# Fitting a minibinder to PTS sugar transporter subunit IIA

A protein surface that mixes oily and polar groups sets a binder two tasks at once. It must cover the hydrophobic side chains, and it must offer partners to the charges and backbone groups that lose their water along the way. The site considered here, on PTS sugar transporter subunit IIA from Clostridiaceae, is such a surface: methionines project from loops beside a patch of strands, with acidic residues scattered around them.

Target sequence: MFSFLKKKEKGLELKAYLSGEIIDITEVNDEVFSSKMMGDGVAIIPTTNLVKSPADGEITVVMSESKHAVGIRFENGVEALIHVGIDTVSMNGQGFEVFVKEGDKVKQGDNLIKFDPGLIKEKGFVADTMLVITNHLDYPSMELITGNEVYAGESTVVKF

Starting minibinder, 64 residues: RAQEVIERLASLIPSTVQRRWFLLQTKRIKRNVTVANGGVYDDKADAYLIKVVEGAFRPLFGPP

Co-folded model of the target and the binder:
């Protein structure tokens, strides 16, 4: 009982990595993400094009060729993958710019990926950007805050 | 068998850091697939694990 209350009042908070409409990962139009195969999390239908780090952390992976995804480890061992768009790996890095490399320490609000939403749409894809907690089964008290408009660097989207 | 596919894919990742990251993710995805399959890891779950791993991490297997 007492430890349950401590857990609710402590832990990592992730800020919005983009501005836009935030939805539960289960609402994403891609079965691999929506069935939580990559993890539990959220997606943002973006109104901005500069992905920001949702908290202080360390970059664990960069998709250096396609530039559409980065992995981050936060405190308490929480690990996330941020994936710009659906099927955007096929763009081979066109319309993407990455500002970080593996091993980089980042602070909340640091720039990670800039993308061209017009080019993504022109190529027939969507810019819906997923944030999935890859080790979500280790954090059963994780809370997703969805259903509203969010603002990059300001709105809280995940609490642990 | 997914383990043999995963080991073969890992051998295509030249970066040691990325290879270790990849192998960790495949273990996490296996847990997720098993949970989604009613807590059972059968041939259907095994085939689905292969599809997810091959599709989701294709950029890591690119140029050596």
């Amino acid at each position: 009982m007492f430890s349950f209350l401590k857990k609710k009042e402590k832990g990592l908070e992730l800020k919005a990595y983009l501005s836009g409409e935030i939805i539960d990962i289960t609402e994403v139009n891609d079965e691999v993400f929506s069935s939580k195969m990559m993890g539990d999390g959220v997606a943002i239908i973006p109104t901005t094009n500069l992905v920001k780090s949702p908290a202080d952390g360390e970059i664990t992976v960069v998709m250096s060729e396609s530039k559409h995804a980065v992995g981050i480890r936060f405190e308490n061992g929480v690990e996330a993958l941020i994936h710009v768009g659906i099927d955007t790996v096929s763009m081979n890095g066109q319309g993407f710019e990455v500002f970080v490399k593996e091993g980089d320490k980042v602070k909340q609000g640091d720039n990670l990926i800039k993308f061209d939403p017009g080019l993504i749409k022109e190529k027939g894809f969507v810019a819906d950007t997923m944030l999935v907690i890859t080790n979500h089964l280790d954090y059963p008290s994780m809370e997703l805050i969805t259903g509203n408009e969010v603002y990059a660097g300001e709105s809280t989207v995940v609490k642990f | 068998r997914a383990q043999e596919v995963i080991e073969r894919l890992a051998s295509l990742i030249p970066s040691t850091v990325q290879r270790r990251w990849f192998l960790l993710q495949t273990k996490r995805i296996k847990r997720n697939v098993t949970v989604a399959n009613g807590g059972v890891y059968d041939d259907k779950a095994d085939a689905y694990l292969i599809k997810v791993v091959e599709g989701a991490f294709r950029p890591l297997f690119g140029p050596p």

In the starting design, the binder's second helix stretched from target T60 and E102 to target L137 and D138, while its third helix lay against target M37, M38 and M63. Each step made one mutation in the running best and was compared with it. All structures and outcomes here were computed, and none was measured in a lab.

## Step 1: P63E

Binder P63, in the loop at the end of the chain, only grazed target E65. In the prediction, P63E appeared inconsequential for binding, and the starting design remained the running best. The glutamate found no lasting partner, which suggests that this position lay outside the working interface.

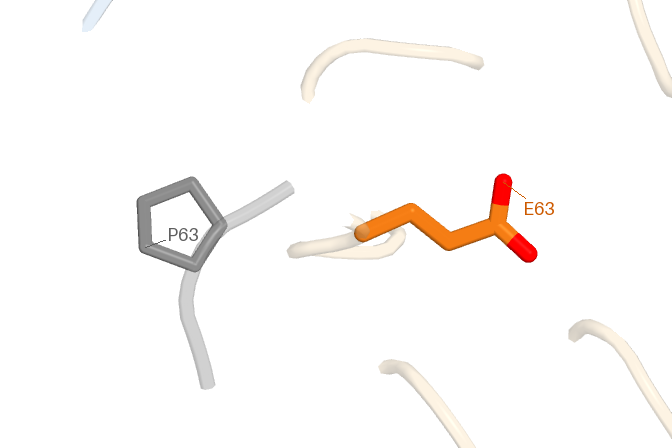
P63E, with the old binder laid onto the new pose, the old side chain gray and the new one orange; target residues, blue in these close-ups, are too distant to be drawn here. Each close-up shows one of several predicted models, with close polar atoms joined by dashes; the text counts only contacts that most of the models share.

## Step 2: P63N

The same proline, on the fringe of target E65, next became asparagine. The bottom line on P63N was that predicted binding was about the same, so proline stayed. Asparagine also just brushed E65, probably too lightly to matter.

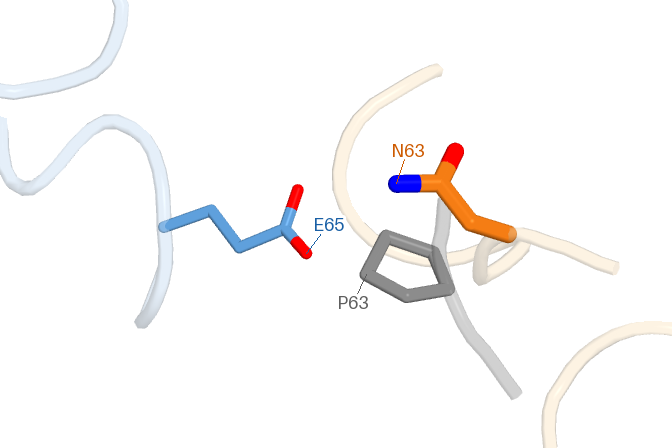
P63N beside target E65.

## Step 3: L24Y

Binder L24, on helix 2, made glancing contact with target E79 before it became tyrosine. The prediction marked L24Y as strongly affinity-reducing, and it was dropped. The binder could no longer be placed reliably. The larger ring may have crowded the interface or disturbed the binder's fold, but leucine's faint contact does not explain the loss.

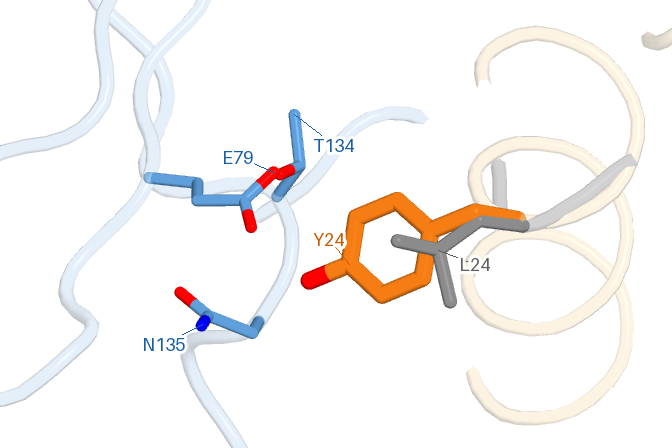
L24Y laid onto the earlier design's pose, with target E79, T134 and N135.

## Step 4: R58I

Binder R58, on helix 3, had no persistent contact with the target. Introducing R58I greatly decreased predicted affinity, so arginine stayed. The variant's placement was uncertain, and no lost target contact accounts for that. One possibility is that isoleucine, which branches close to the backbone, unsettled this part of the helix.

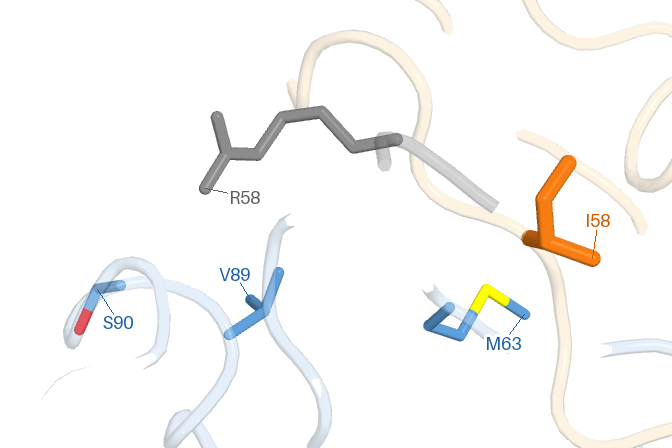
R58I laid onto the earlier design's pose, near target M63, V89 and S90.

## Step 5: W21Q

Binder W21, on helix 2, rested against target V61, M63 and L81 and hydrogen-bonded to T60. W21Q appeared highly detrimental to modelled binding and was discarded.

Glutamine only skimmed target T60 and E79. Further along the helix, binder Q25 lost its hydrogen bond to target T134, and binder N32 lost its bond to the backbone of target M37. Glutamine can donate a hydrogen bond as tryptophan does, so the missing ingredient was probably the broad hydrophobic ring.

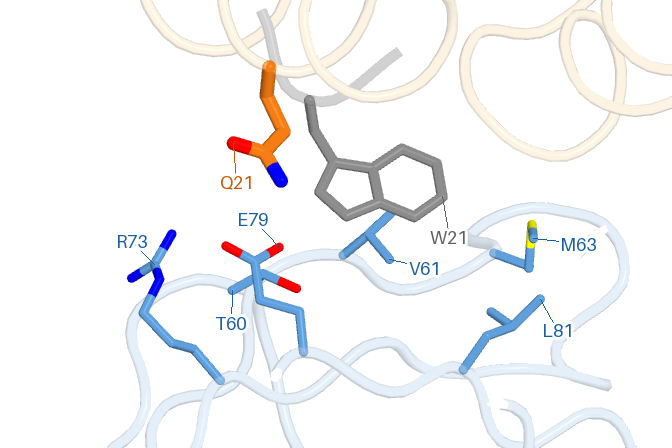
W21Q among target T60, V61, M63, E79 and L81.

## Step 6: Y48N

Binder Y48, on helix 3, leaned on target M37 and was exchanged for the much smaller asparagine. The net result of Y48N was little change in predicted binding, and it was not kept. Asparagine still reached M37, while binder V35 and V52 picked up target L137 and M38, respectively. The aromatic ring seemed dispensable here.

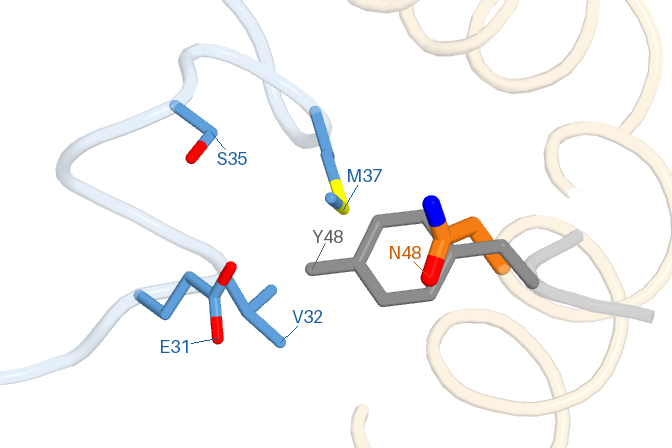
Y48N with target E31, V32, S35 and M37.

## Step 7: I29Y

Binder I29, on helix 2, sat against target M38. I29Y was classed as sharply affinity-reducing in the prediction and was rejected. The binder adopted a different pose, in which tyrosine had no stable target contact. A space suited to isoleucine probably could not hold a long, rigid ring with a polar tip.

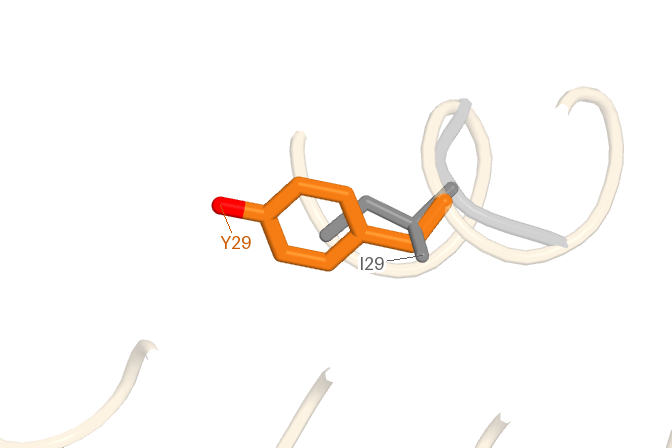
I29Y, with the old binder laid onto the new pose and no target residue near enough to draw.

## Step 8: V17Y

Binder V17, on helix 2, lay just within reach of target T60 and E102. Introducing V17Y left predicted affinity essentially unchanged, and valine was retained.

Tyrosine pressed against both residues and hydrogen-bonded to the T60 backbone, and some new packing appeared elsewhere. However, binder Q18 and Q25 lost hydrogen bonds to target V62 and T134, and binder W21 slipped off target L81. The gains and losses plausibly cancelled.

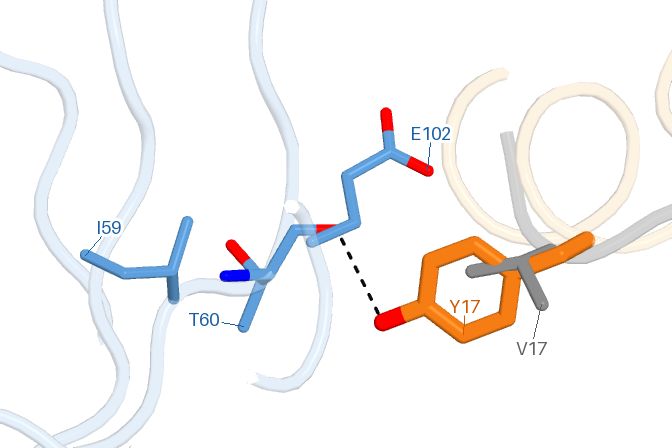
V17Y with target I59, T60 and E102.

## Step 9: N32I

Binder N32, on helix 2, nestled against target M37 and hydrogen-bonded to its backbone. The verdict on N32I was far poorer predicted binding, so asparagine stayed. No dependable binding arrangement emerged. Isoleucine might seem a natural neighbour for methionine, but its side chain cannot form the hydrogen bond that likely held the helix against this loop.

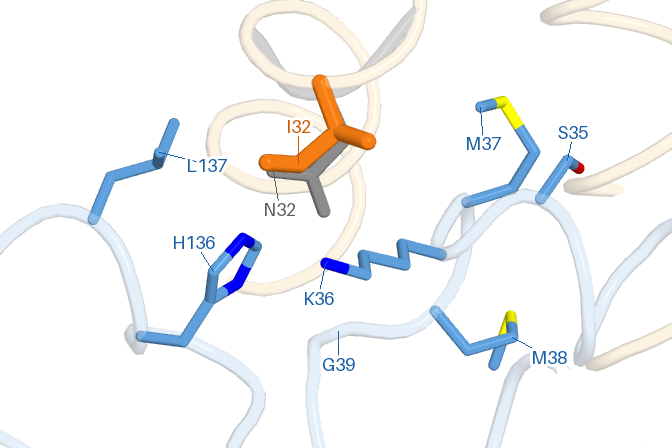
N32I laid onto the earlier design's pose, with target S35 through G39, H136 and L137.

## Step 10: W21D

Binder W21, which covered target V61, M63 and L81, was changed to aspartate. The computation labelled W21D strongly affinity-reducing, and it was set aside. Aspartate held no lasting contact, and binder Q18 and Q25 lost their bonds to target V62 and T134. New contacts from binder N32 and Y48 evidently did not compensate. A short, charged side chain was probably a poor cover for this hydrophobic patch.

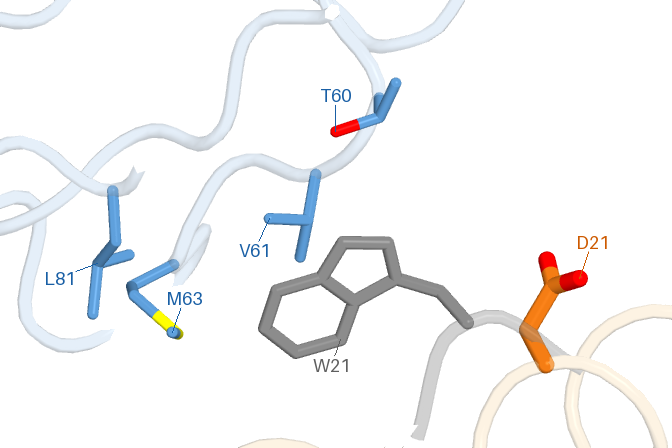
W21D with target T60, V61, M63 and L81.

## Step 11: W21S

Serine was next to replace binder W21, with its hydrophobic contacts and its bond to target T60. Introducing W21S cut predicted affinity severely, and tryptophan remained. The binder's position became uncertain. Serine is uncharged, so the simplest reading of all three replacements is that small or polar side chains could not supply the ring's nonpolar surface.

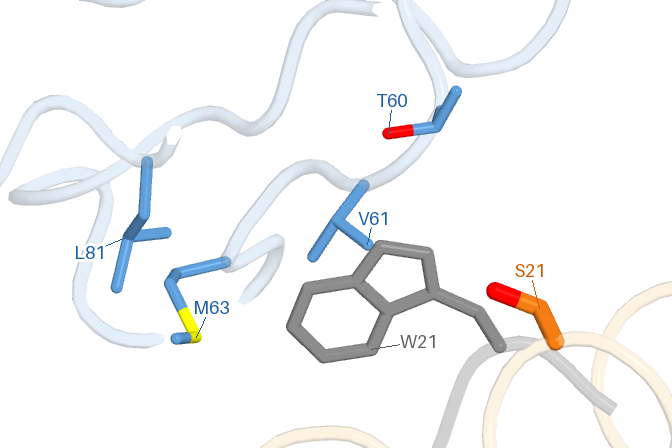
W21S facing target T60, V61, M63 and L81.

## Step 12: N32L

Binder N32, the partner of the target M37 backbone, became leucine, which has a similar shape. N32L appeared very damaging to predicted binding and was not adopted. The complex had no well-defined arrangement. Because the shape was roughly preserved, this result points toward the amide's hydrogen bonding as the important feature.

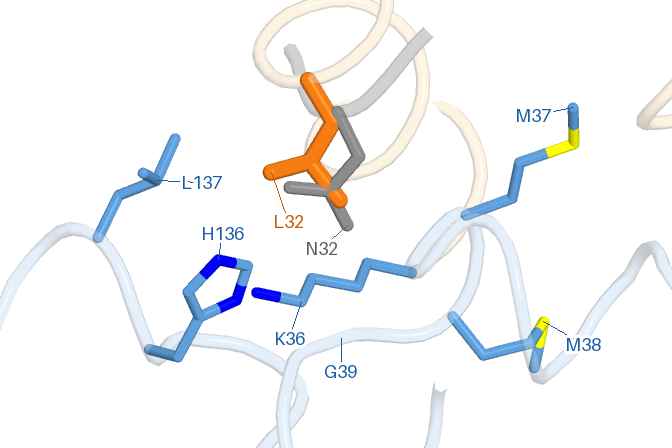
N32L with target K36 through G39, H136 and L137.

## Step 13: N32F

Phenylalanine then took the place of binder N32 beside target M37. The upshot of N32F was much weaker predicted binding, and the starting design was still the running best. Again the binder could not be docked with confidence. The ring offered no replacement for the hydrogen bond, and its bulk may have added crowding.

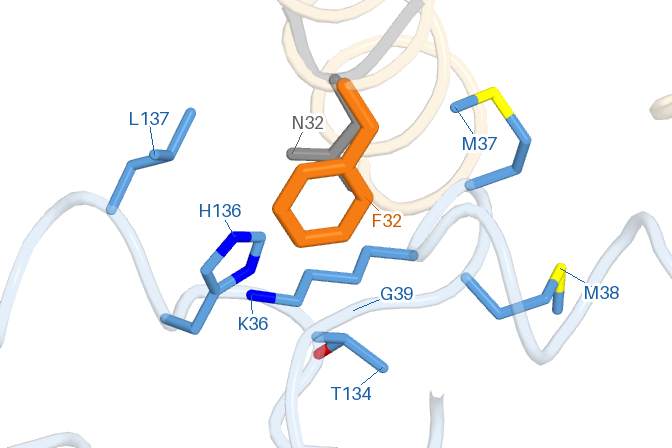
N32F laid onto the earlier design's pose, with target K36 through G39, T134, H136 and L137.

## Step 14: V52H

Binder V52, on helix 3, made hydrophobic contact with target V32 and M37. V52H registered as heavily affinity-reducing in the prediction and was dropped. The binder shifted to another pose, leaving histidine without a steady partner. A larger, more polar ring probably fitted badly between those nonpolar side chains.

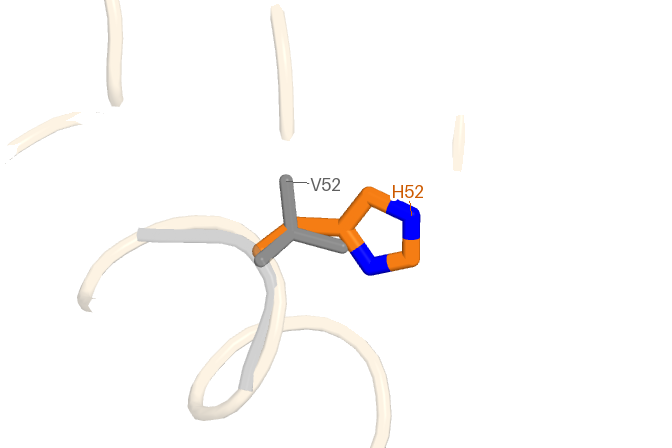
V52H, with the old binder laid onto the new pose and no target residue within drawing range.

## Step 15: R31A

Binder R31, on helix 2, lay along target L137 and formed a salt bridge with D138. Introducing R31A left computed affinity about where it was, and arginine was kept. Alanine hardly reached L137, while binder N32 gained a hydrogen bond to target H136. That bond may have offset the loss, or the salt bridge may have been worth little, as is common when water competes for the charges.

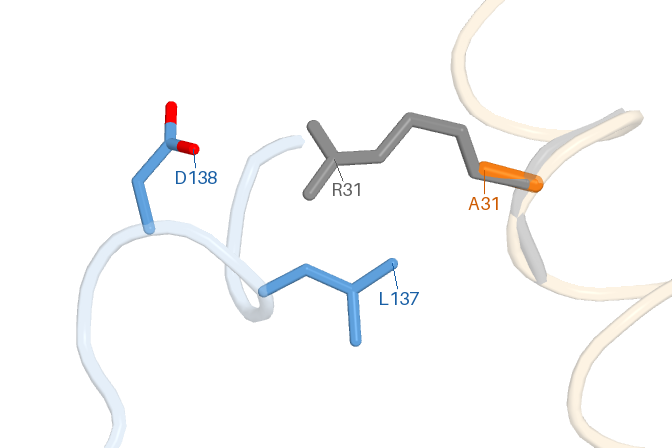
R31A with target L137 and D138.

## Step 16: Q18E

Binder Q18, on helix 2, hydrogen-bonded to the backbone of target V62 and both touched and hydrogen-bonded to target E102. Q18E appeared highly beneficial to predicted binding and became the running best.

Glutamate changed partners, settling against target V61 and hydrogen-bonding to the backbone and side chain of S64. Binder V17, Q25 and A36 gained packing against target E102, T134 and M37, respectively, while helix 3 gave up some contacts with target V32, M38 and M63. A carboxylate cannot donate hydrogen bonds and would be repelled by E102, so it may have turned away and let helix 2 seat more favorably.

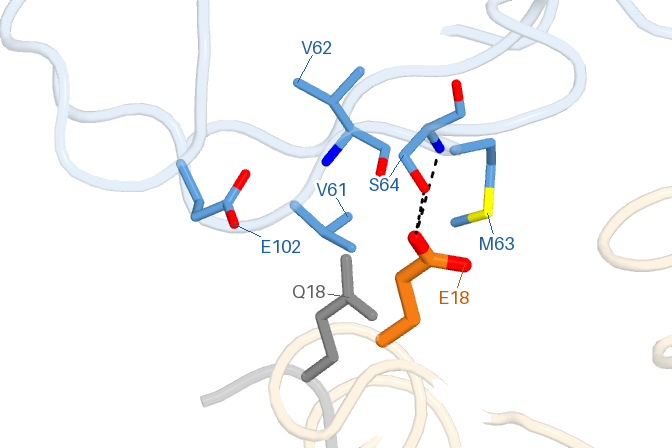
Q18E with target V61, V62, M63, S64 and E102.

## Step 17: N32M

With Q18E in place, binder N32 still touched target M37 and bonded to its backbone when it was changed to methionine. The bottom line on N32M was far poorer predicted binding, and it was discarded. No trustworthy pose was found. Even a flexible side chain did not substitute, which supports the inference that all four replacements suffered from losing the amide.

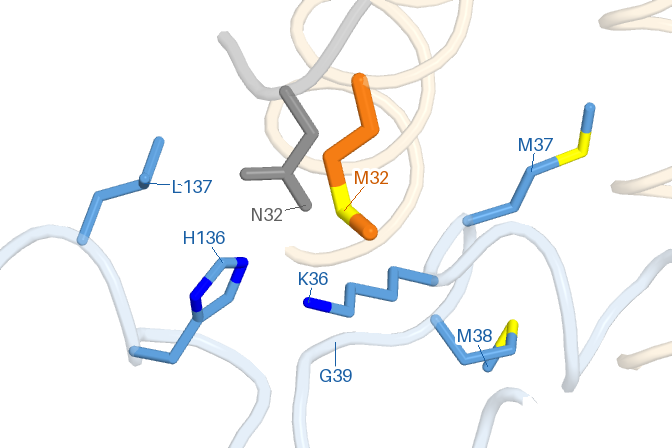
N32M with target K36 through G39, H136 and L137.

## Step 18: P59R

In the running best, binder P59 on helix 3 used its backbone to hydrogen-bond to target H68 and H83. The prediction marked P59R as affinity-enhancing, and it was carried forward alongside Q18E.

Arginine preserved those backbone bonds, formed a salt bridge with target D30 and lay against target V32 and F33. Binder L60 also gained contact with target M63. Arginine likely suited this spot because its hydrocarbon stem could cover nonpolar residues while its charged tip reached the aspartate.

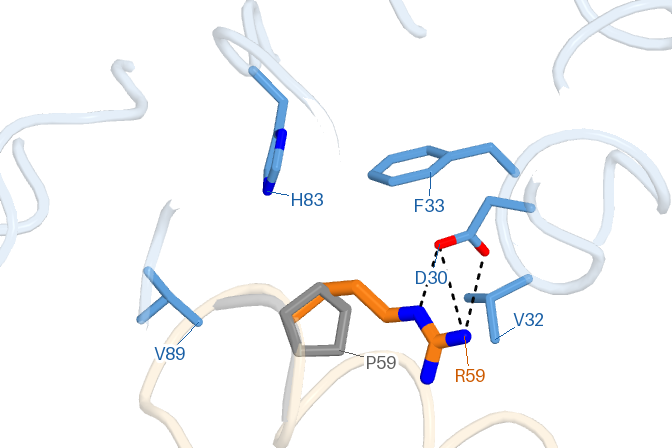
P59R with target D30, V32, F33, H83 and V89.

## Step 19: E18L

Binder E18, which touched target V61 and hydrogen-bonded to S64, was replaced by leucine. Introducing E18L left predicted affinity roughly unchanged, so glutamate stayed.

Leucine contacted target V61 and M63 without the S64 bonds, and binder L60 lost its contact with M63. Neither the negative charge nor those hydrogen bonds therefore seemed essential. Glutamate and leucine both reached V61, which glutamine had not, and that shared packing may be what mattered.

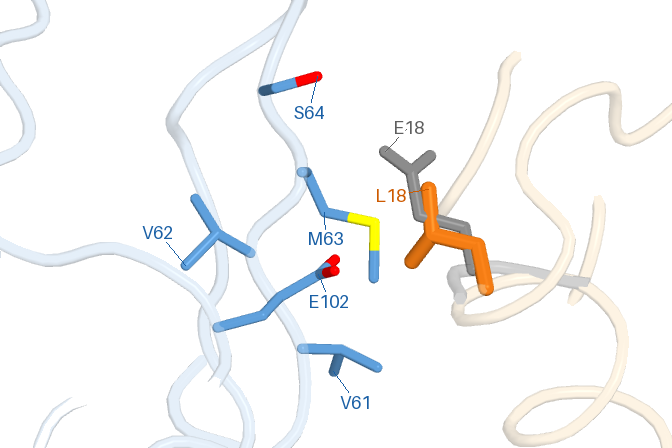
E18L with target V61, V62, M63, S64 and E102.

## The final design: Q18E+P59R

The best design overall carried Q18E+P59R. It was predicted to bind far better than the starting design, and its interface was modelled with confidence.

Final sequence: RAQEVIERLASLIPSTVERRWFLLQTKRIKRNVTVANGGVYDDKADAYLIKVVEGAFRRLFGPP

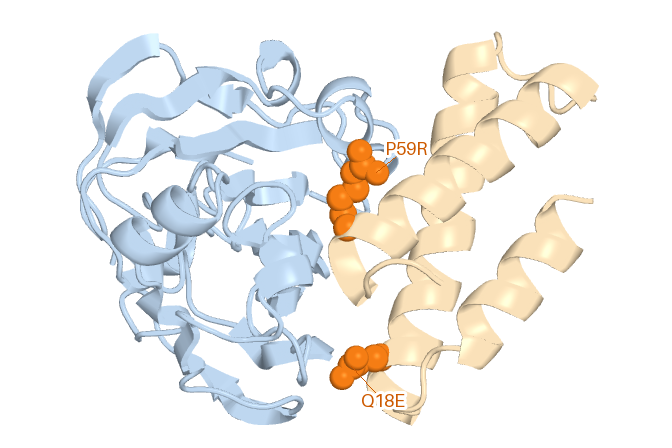
The whole final complex, with the target pale blue, the binder pale orange and the side chains of Q18E+P59R as orange spheres.

## What this target wants from a binder

The predictions favor two anchors on helix 2: a large hydrophobic ring at binder position 21, covering target V61, M63 and L81, and asparagine at position 32, bonded to the backbone of target M37. They also favor compact aliphatic side chains at binder positions 29 and 52, against target M38 and M37.

At binder position 18, they prefer a side chain that reaches target V61, with glutamate and leucine serving about equally. At position 59, they prefer arginine to proline, pairing with target D30 and covering V32 and F33. Binder positions 17, 31, 48 and 63 tolerated the mutations tried, with no predicted gain.

The predictions argue against smaller polar residues at binder position 21, hydrophobic replacements at 32, and bulky rings at 29 or 52. They also disfavor L24Y and R58I, so a binder residue with little target contact should not be assumed free to change.